Researcher: This site on a putative signal-transduction protein from Halobacteria mixes nonpolar helical surface with acidic and basic side chains. How does a binder cover the one while accommodating the other? Ours is a minibinder of 81 residues.

The target sequence is: MRVQKLMTTPVVTVPADASLERAVERMLTERVGSVVLTHDGDPTGILTETDAMHAGVVTDRPFAAIEVRAVASSSLETISPETTVRAAVEQMQRNDVKKLPVVERLELVGLLTVTDIVYAYSDIVSETVDAADRRNRWETDSDRWRLDGR

The starting binder is: SERERRYLRMLEGMNEDEFADVFERFFEKGGREDGEDTDRNSRAYRNLRRFAMEEFRLLKRGEADEDTELFLFLIKLRVLN

Backbone model:
């Protein structure tokens, strides 16, 4: 399974020189918990709601007075949409990150999260069991009423 | 990896009630960090919780495969303080 099947699209972004207020407004409006920072279209960082709250508490400044690039980490790990989910998780482990921007040909095309992977794994396992049951149901009557949901 | 093994050992030391609390924190963080629906009355919540408890039981019985271990690791990874 490849990252492009699981990644979140479209990616919500803000310019790296935008205010924290604008970034949080985008999170609220788009109903996302993070935004990707961009400079000239290139991803340069990730900002989460937790990062925003921490910055407000630490600086004791209004969100409008804080630039998002001052809050986000200075390095960004990315992956390609062709990367396998296992390789992506290995990269998350190595770099101690829970989200990876997905980049193809220098373009930001998606965001992969731990949540995306966890739900997809659960759905795949459940779907595989259901498919196998449908293929085998013609041979067993007693299990049919328990497994024949459709 | 060393980190994956450490987290799996922490999970193996838990009972089912303790893991249920880890799962609840995982689900709450998904809403805050990833913008996921956090309705605990939803079918998606109940299905994922039931699945997660079954995977945890496989770990406790020594029957977890690599995919089960990876799933449980990801749940703990998000919850780690």
């Amino acid at each position: 399974m490849r990252v492009q099947k699981l990644m979140t699209t479209p990616v919500v972004t803000v310019p790296a020189d935008a205010s924290l207020e604008r970034a949080v407004e985008r999170m609220l409006t788009e109903r996302v918990g993070s935004v990707v920072l961009t400079h000239d279209g290139d991803p340069t960082g990730i900002l989460t709601e937790t990062d925003a709250m921490h910055a407000g508490v630490v600086t004791d400044r209004p969100f409008a007075a804080i630039e998002v690039r001052a809050v986000a980490s200075s390095s960004l790990e990315t992956i390609s949409p062709e990367t396998t989910v296992r390789a992506a998780v290995e990269q998350m482990q190595r770099n101690d990150v829970k989200k990876l921007p997905v980049v193809e040909r220098l373009e930001l095309v998606g965001l992969l999260t731990v949540t995306d992977i966890v739900y997809a794994y659960s759905d795949i396992v459940s779907e595989t069991v259901d498919a196998a049951d449908r293929r085998n149901r013609w041979e067993t009557d007693s299990d049919r009423w328990r497994l024949d949901g459709r | 990896s060393e980190r994956e093994r450490r987290y799996l050992r922490m999970l193996e030391g838990m009972n089912e009630d303790e893991f249920a609390d880890v799962f609840e924190r995982f689900f709450e963080k998904g809403g805050r960090e990833d913008g996921e629906d956090t309705d605990r009355n939803s079918r998606a919540y109940r299905n994922l919780r039931r699945f997660a408890m079954e995977e945890f039981r496989l770990l406790k019985r020594g029957e977890a495969d690599e995919d089960t271990e990876l799933f449980l690791f990801l749940i703990k990874l998000r919850v780690l303080n």

Modeller: The structures are computed, and every effect comes from comparing predicted interfaces, not from measurement. Each trial makes one substitution in the template, meaning the best binder so far.

Researcher: Does D to Y at position 34 leave binding better or worse?

Modeller: Neither; predicted binding is about equal. In a binder loop, D34 forms a salt bridge with target K99, touches T113 and hydrogen-bonds to T115. Tyrosine gives those up, but still rests against target T115 and hydrogen-bonds to D116, which may compensate.

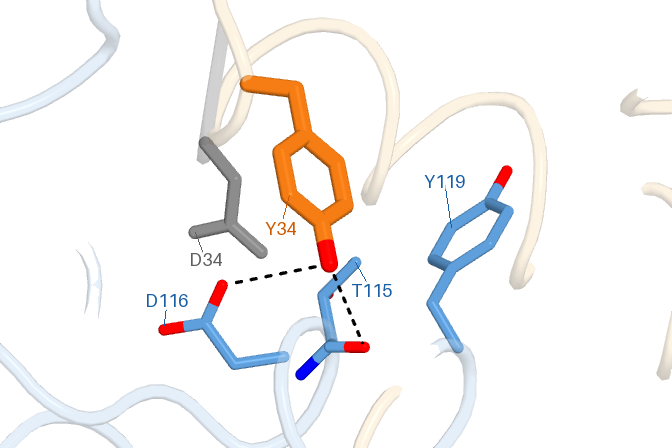
D to Y at position 34, with the old side chain in gray overlaid on the new pose, the new one in orange, and target T115, D116 and Y119 in blue. In every panel, a dashed line is a polar contact in that particular model; the text goes by what most predictions agree on, which may be fewer bonds.

Researcher: Tell me whether L to F at position 48 affects binding.

Modeller: It doesn't appear to in the predictions. Leucine on binder helix 3 lies against target V118 and Y119, and phenylalanine also reaches S122. The pose shifts, however, and binder R3 loses its salt bridge to target D96, so gains and losses may cancel.

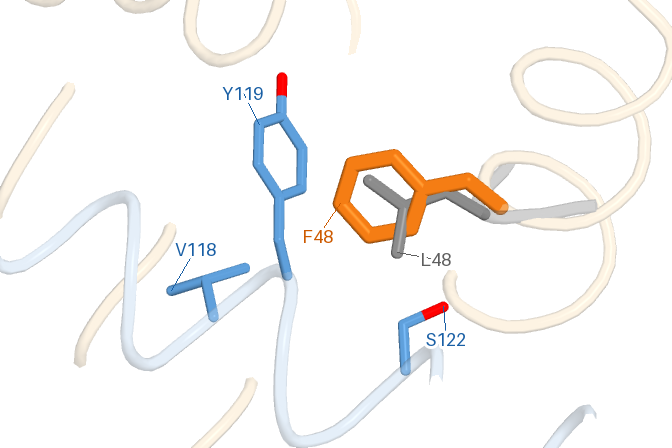
L to F at position 48, old binder overlaid on the new pose, with target V118, Y119 and S122.

Researcher: What is your verdict on E to R at position 36: a help, a hindrance or neither?

Modeller: A predicted help, and R36 enters the template. The loop glutamate touches target T115 but holds a negative charge near D116. Arginine turns that likely repulsion into a salt bridge and lies against both T115 and Y119. Binder F26 also gains contact with those two target residues.

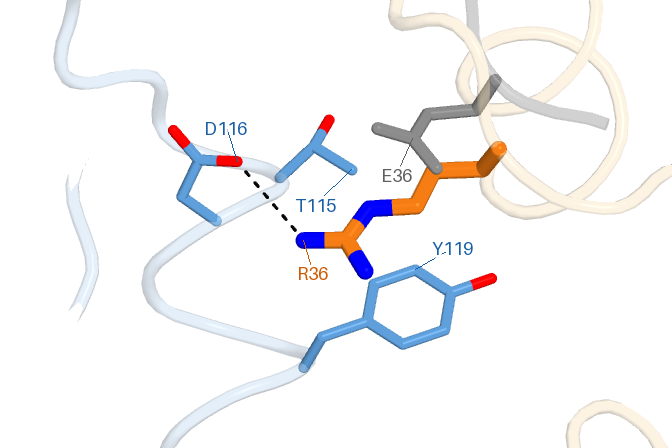
E to R at position 36, beside target T115, D116 and Y119.

Researcher: With D to S at position 37, does the binder hold on as well as before?

Modeller: Yes, just as well, as modelled. Neither side chain at this loop position makes a lasting contact with the target, which may be why removing this negative charge matters little.

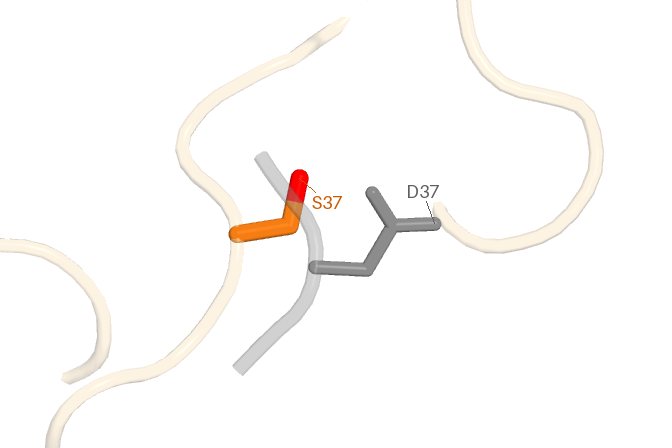
D to S at position 37, with no target residue close enough to draw.

Researcher: Suppose G to E at position 31 were present. Would this be a poorer binder?

Modeller: Yes, a far poorer one by prediction. The glycine, in binder helix 2, only grazes target R31. Glutamate might seem a natural partner for that arginine, but the variant cannot be placed reliably on the target, so there are no new contacts to interpret. Perhaps the spot needs glycine's small size or backbone freedom.

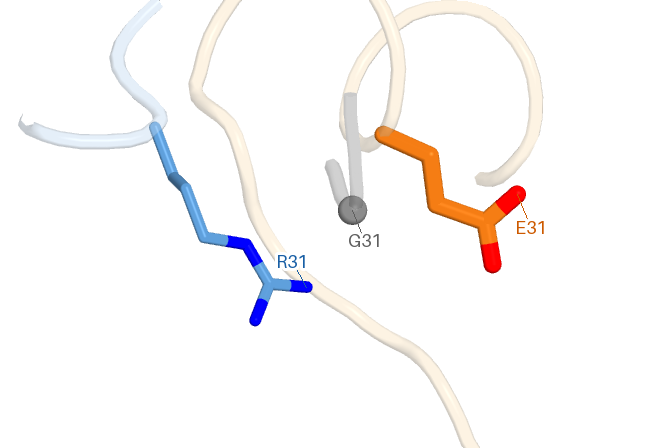
G to E at position 31, beside target R31.

Researcher: What happens when the binder carries F to V at position 51?

Modeller: Predicted binding improves, and V51 joins the template. Phenylalanine on binder helix 3 spans target Y121, S122 and V125. Valine keeps the latter two, while binder E55 settles against target Y121 and binder L70 against target V89. The smaller side chain may let the surrounding surfaces fit more closely.

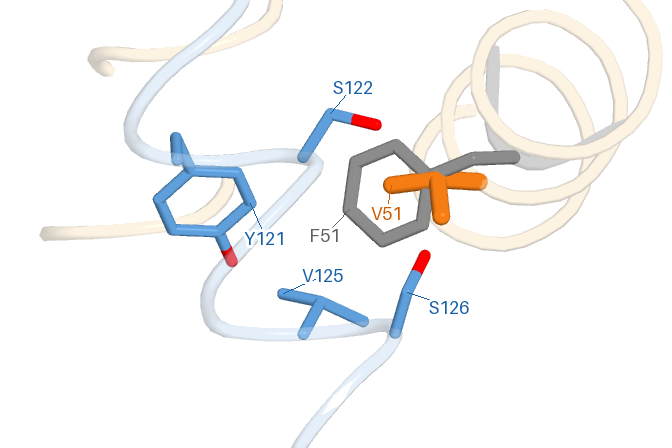
F to V at position 51, with target Y121, S122, V125 and S126.

Researcher: Is binding better or worse than the template's with R to V at position 78?

Modeller: Neither; the computed binding looks about equal. Arginine on binder helix 4 lies against target K98, putting two positive charges together. Valine touches target V114 instead, but binder K29 now approaches that same lysine, possibly exchanging one repulsion for another.

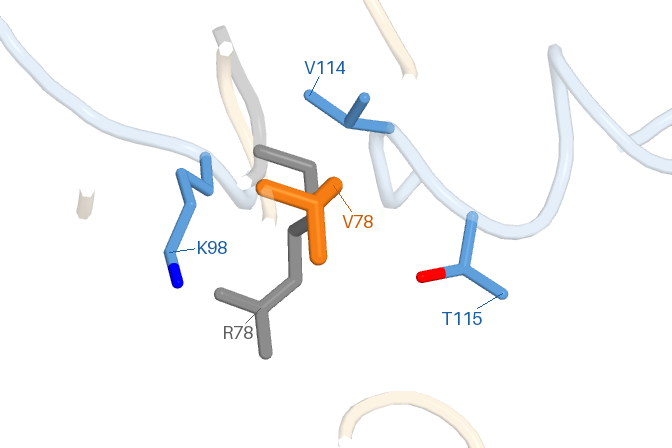
R to V at position 78, with target K98, V114 and T115.

Researcher: Does M to L at position 14 affect binding?

Modeller: It seems to: predicted binding weakens. Neither loop residue steadily touches the target, so direct contacts don't explain it. Binder F26 loses target T115 and Y119, and binder R3 loses its salt bridge, although other contacts form. Methionine may help support the binder's own shape.

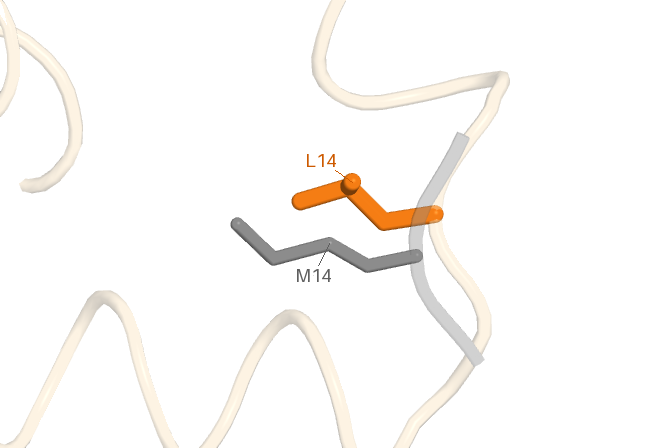
M to L at position 14, with no target residue near enough to show.

Researcher: Is R to K at position 3 a help or a hindrance?

Modeller: Neither, really, in the predictions. From binder helix 1, both side chains form a salt bridge with target D96, as their shared charge allows. An added bridge between binder R32 and target E49 brings no evident benefit.

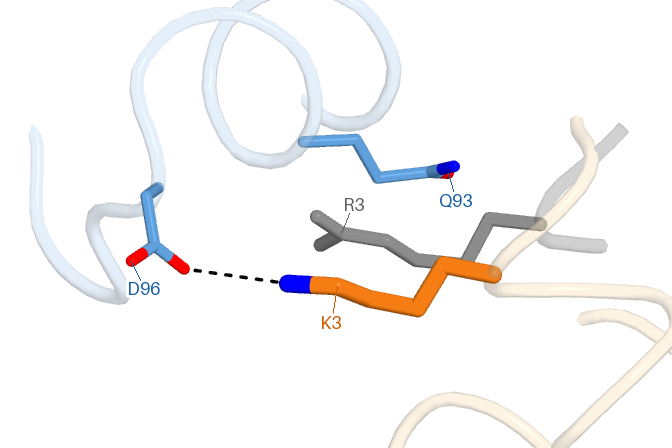
R to K at position 3, near target Q93 and D96.

Researcher: Does the variant with F to A at position 26 still hold the target as well?

Modeller: No, it is expected to hold on less well. The ring on binder helix 2 covers target T115, V118 and Y119, whereas alanine makes no steady contact. Binder A44 and L48 pick up contacts in that area, but apparently cannot replace the large nonpolar side chain.

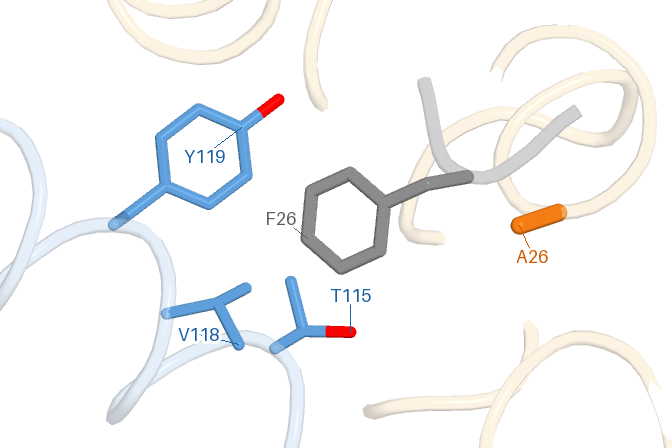
F to A at position 26, with target T115, V118 and Y119.

Researcher: Suppose the substitution is F to Y at position 71. Would binding suffer?

Modeller: No, it is predicted to be about as good as before. Either ring on binder helix 4 sits against target V118 and Y121. Tyrosine adds a hydrogen bond to target S122, which may only repay the cost of taking its hydroxyl out of water. Binder L70 also loses touch with target V89.

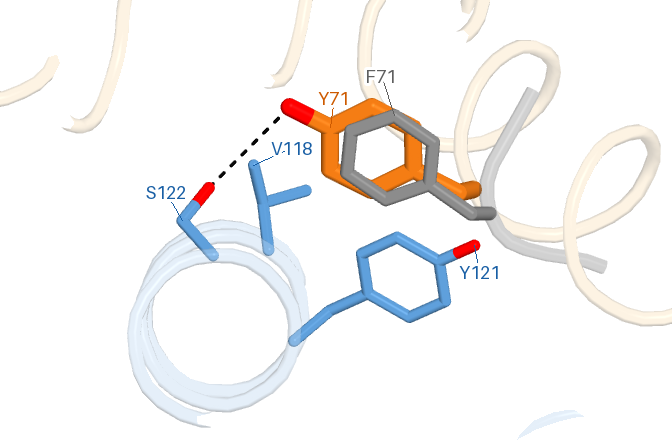
F to Y at position 71, with target V118, Y121 and S122.

Researcher: What happens to binding with L to Y at position 77?

Modeller: Modelled binding improves, so the template takes Y77. Leucine on binder helix 4 scarcely reaches target V114. Tyrosine fits against target V97, K98 and V114 and hydrogen-bonds to the backbone of M92 and V97. It seems to fill unused space while meeting polar backbone groups. Elsewhere, binder E55 gains a salt bridge to target R134, and binder D67 a hydrogen bond to target W138.

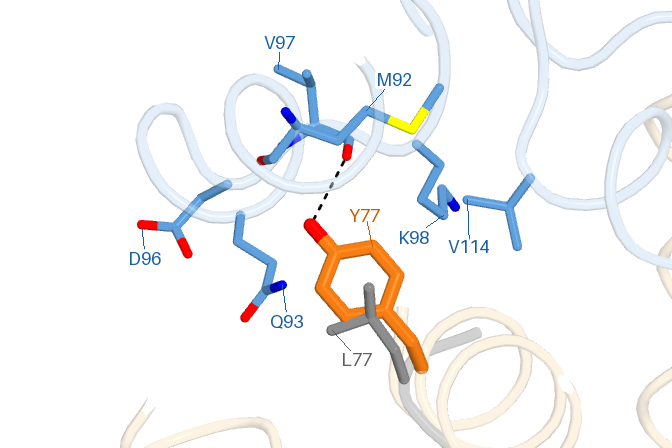
L to Y at position 77, with target M92, V97, K98 and V114 among the residues shown.

Researcher: Tell me whether N to Q at position 81 leaves binding better or worse.

Modeller: Neither; the predictions are about equal. Both amides, at the binder's end, touch target K98. The longer glutamine lacks the backbone hydrogen bond to it, and the links to target R134 and W138 just described also lapse, at no clear cost.

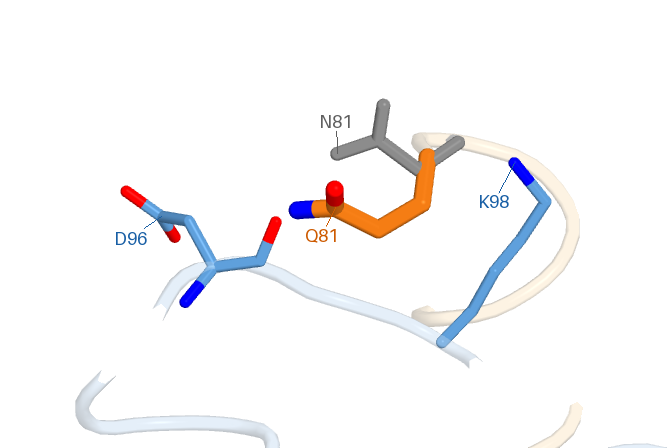
N to Q at position 81, near target D96 and K98.

Researcher: Does R to I at position 36 make a difference?

Modeller: It seems to: computed binding weakens. Isoleucine still touches target T115 and Y119, but loses arginine's salt bridge to D116 and its backbone hydrogen bond to target R31. Binder F26 also slips off target Y119. Since arginine outranks both glutamate and isoleucine, its positive charge probably contributes beyond simply removing a repulsion.

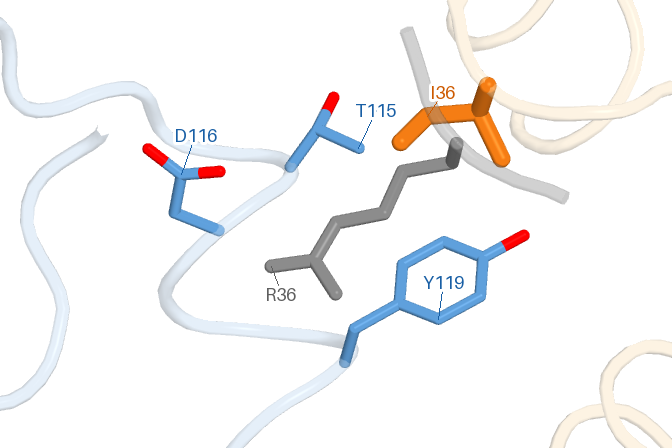
R to I at position 36, beside target T115, D116 and Y119.

Researcher: Would you call E to D at position 33 a help, a hindrance or neither?

Modeller: Neither, as predicted. Glutamate on binder helix 2 touches target G33, and their backbones hydrogen-bond. The shorter aspartate trades that for contact with target T48 and hydrogen bonds to T50, while the adjoining binder loop loses its backbone bonds to target R31. Both acids keep a backbone bond to target K99 and sit near the negative E49, so the trade may be even.

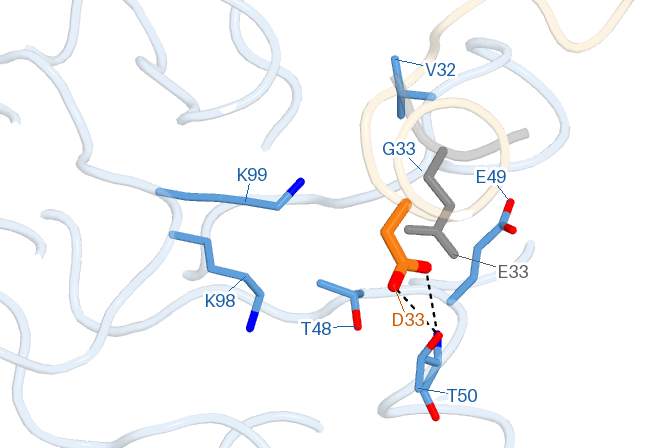
E to D at position 33, with target G33, T48, E49, T50 and K99 among the residues shown.

Researcher: With R to L at position 3, does the binder hold on as well as the template?

Modeller: Yes, just as well in the predictions. Leucine gives up the salt bridge to target D96 and merely brushes Q93. Taken with the lysine trial, this suggests the bridge is dispensable.

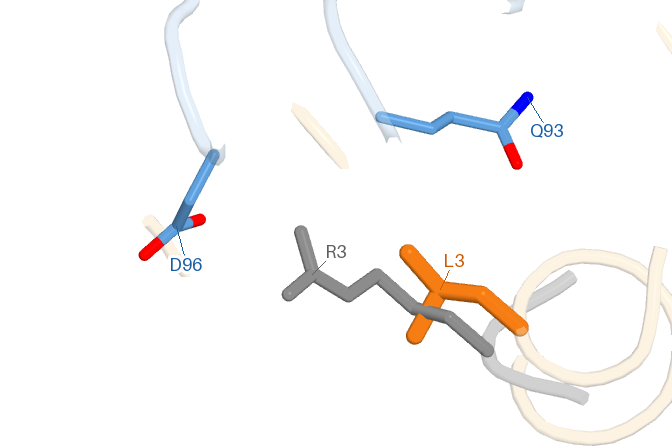
R to L at position 3, near target Q93 and D96.

Researcher: If A to L at position 20 were present, would the binder be poorer?

Modeller: No, it is expected to be about as good. Neither residue at this position on binder helix 2 steadily meets the target, so the extra nonpolar bulk presumably adds nothing to the interface.

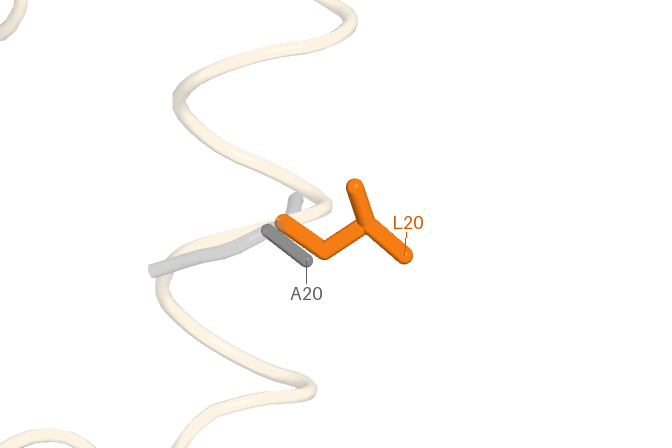
A to L at position 20, with no target residue within drawing distance.

Researcher: What becomes of binding with N to T at position 47?

Modeller: Predicted binding stays level. Both small polar side chains on binder helix 3 only skim target S122 and S126, which suggests a peripheral position.

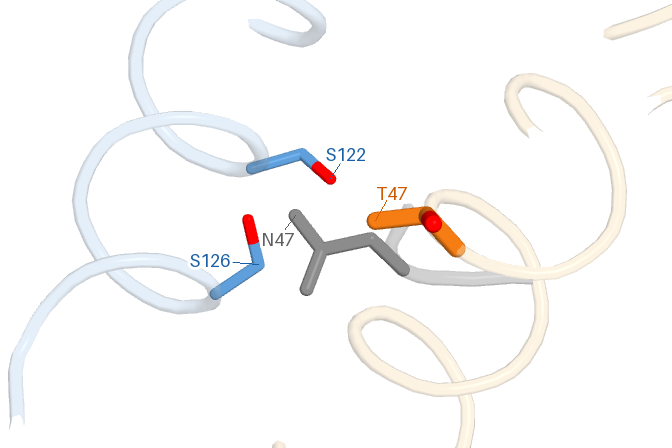
N to T at position 47, near target S122 and S126.

Researcher: Now that the template carries Y77, is R to V at position 78 better or worse?

Modeller: Neither; modelled binding is again about equal. Arginine here touches target K98 and V114, and valine keeps only V114. Binder K29 once more approaches target K98, perhaps offsetting the relief from repulsion.

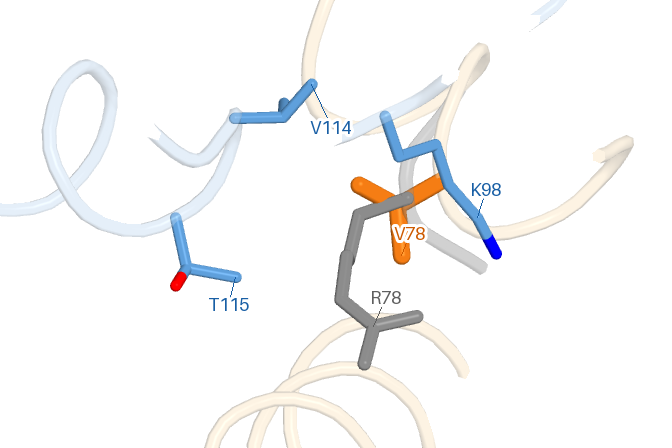
R to V at position 78, shown with target K98, V114 and T115.

Researcher: Which design is best overall?

Modeller: The one combining E to R at position 36, F to V at position 51 and L to Y at position 77. It is predicted to bind far better than the start, with a confidently modelled interface.

Its sequence is: SERERRYLRMLEGMNEDEFADVFERFFEKGGREDGRDTDRNSRAYRNLRRVAMEEFRLLKRGEADEDTELFLFLIKYRVLN

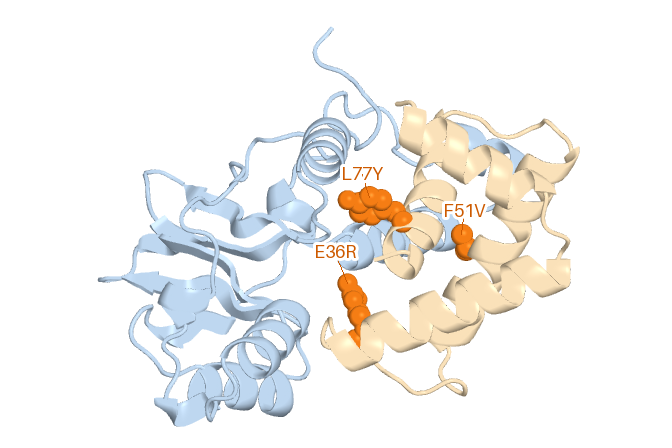
The whole final complex, with the target in pale blue, the binder in pale orange and the side chains that differ from the start as orange spheres.

Researcher: So what does this target want from a binder?

Modeller: The predictions favor nonpolar cover for its helical surface, sized to each spot. Binder position 26 suits a large ring over target T115, V118 and Y119, while position 51 does better with compact valine against target S122 and V125. Binder L48, L70, F71, L74 and I75 supply further cover.

They also favor side chains that combine packing with a matched polar group: arginine at binder position 36, paired with target D116, and tyrosine at 77, reaching the backbone of target M92 and V97. Binder positions 3, 20, 37, 47, 78 and 81 tolerate the substitutions tried, and an extra hydrogen bond, as at 71, is no guarantee of a predicted gain.

In the binder, they argue against an acidic or purely nonpolar residue at 36, cutting the ring at 26 back to alanine, and replacing M14 with leucine, even though it lies outside the interface. Above all, they favor keeping glycine over glutamate at position 31, however inviting the target's nearby arginine looks.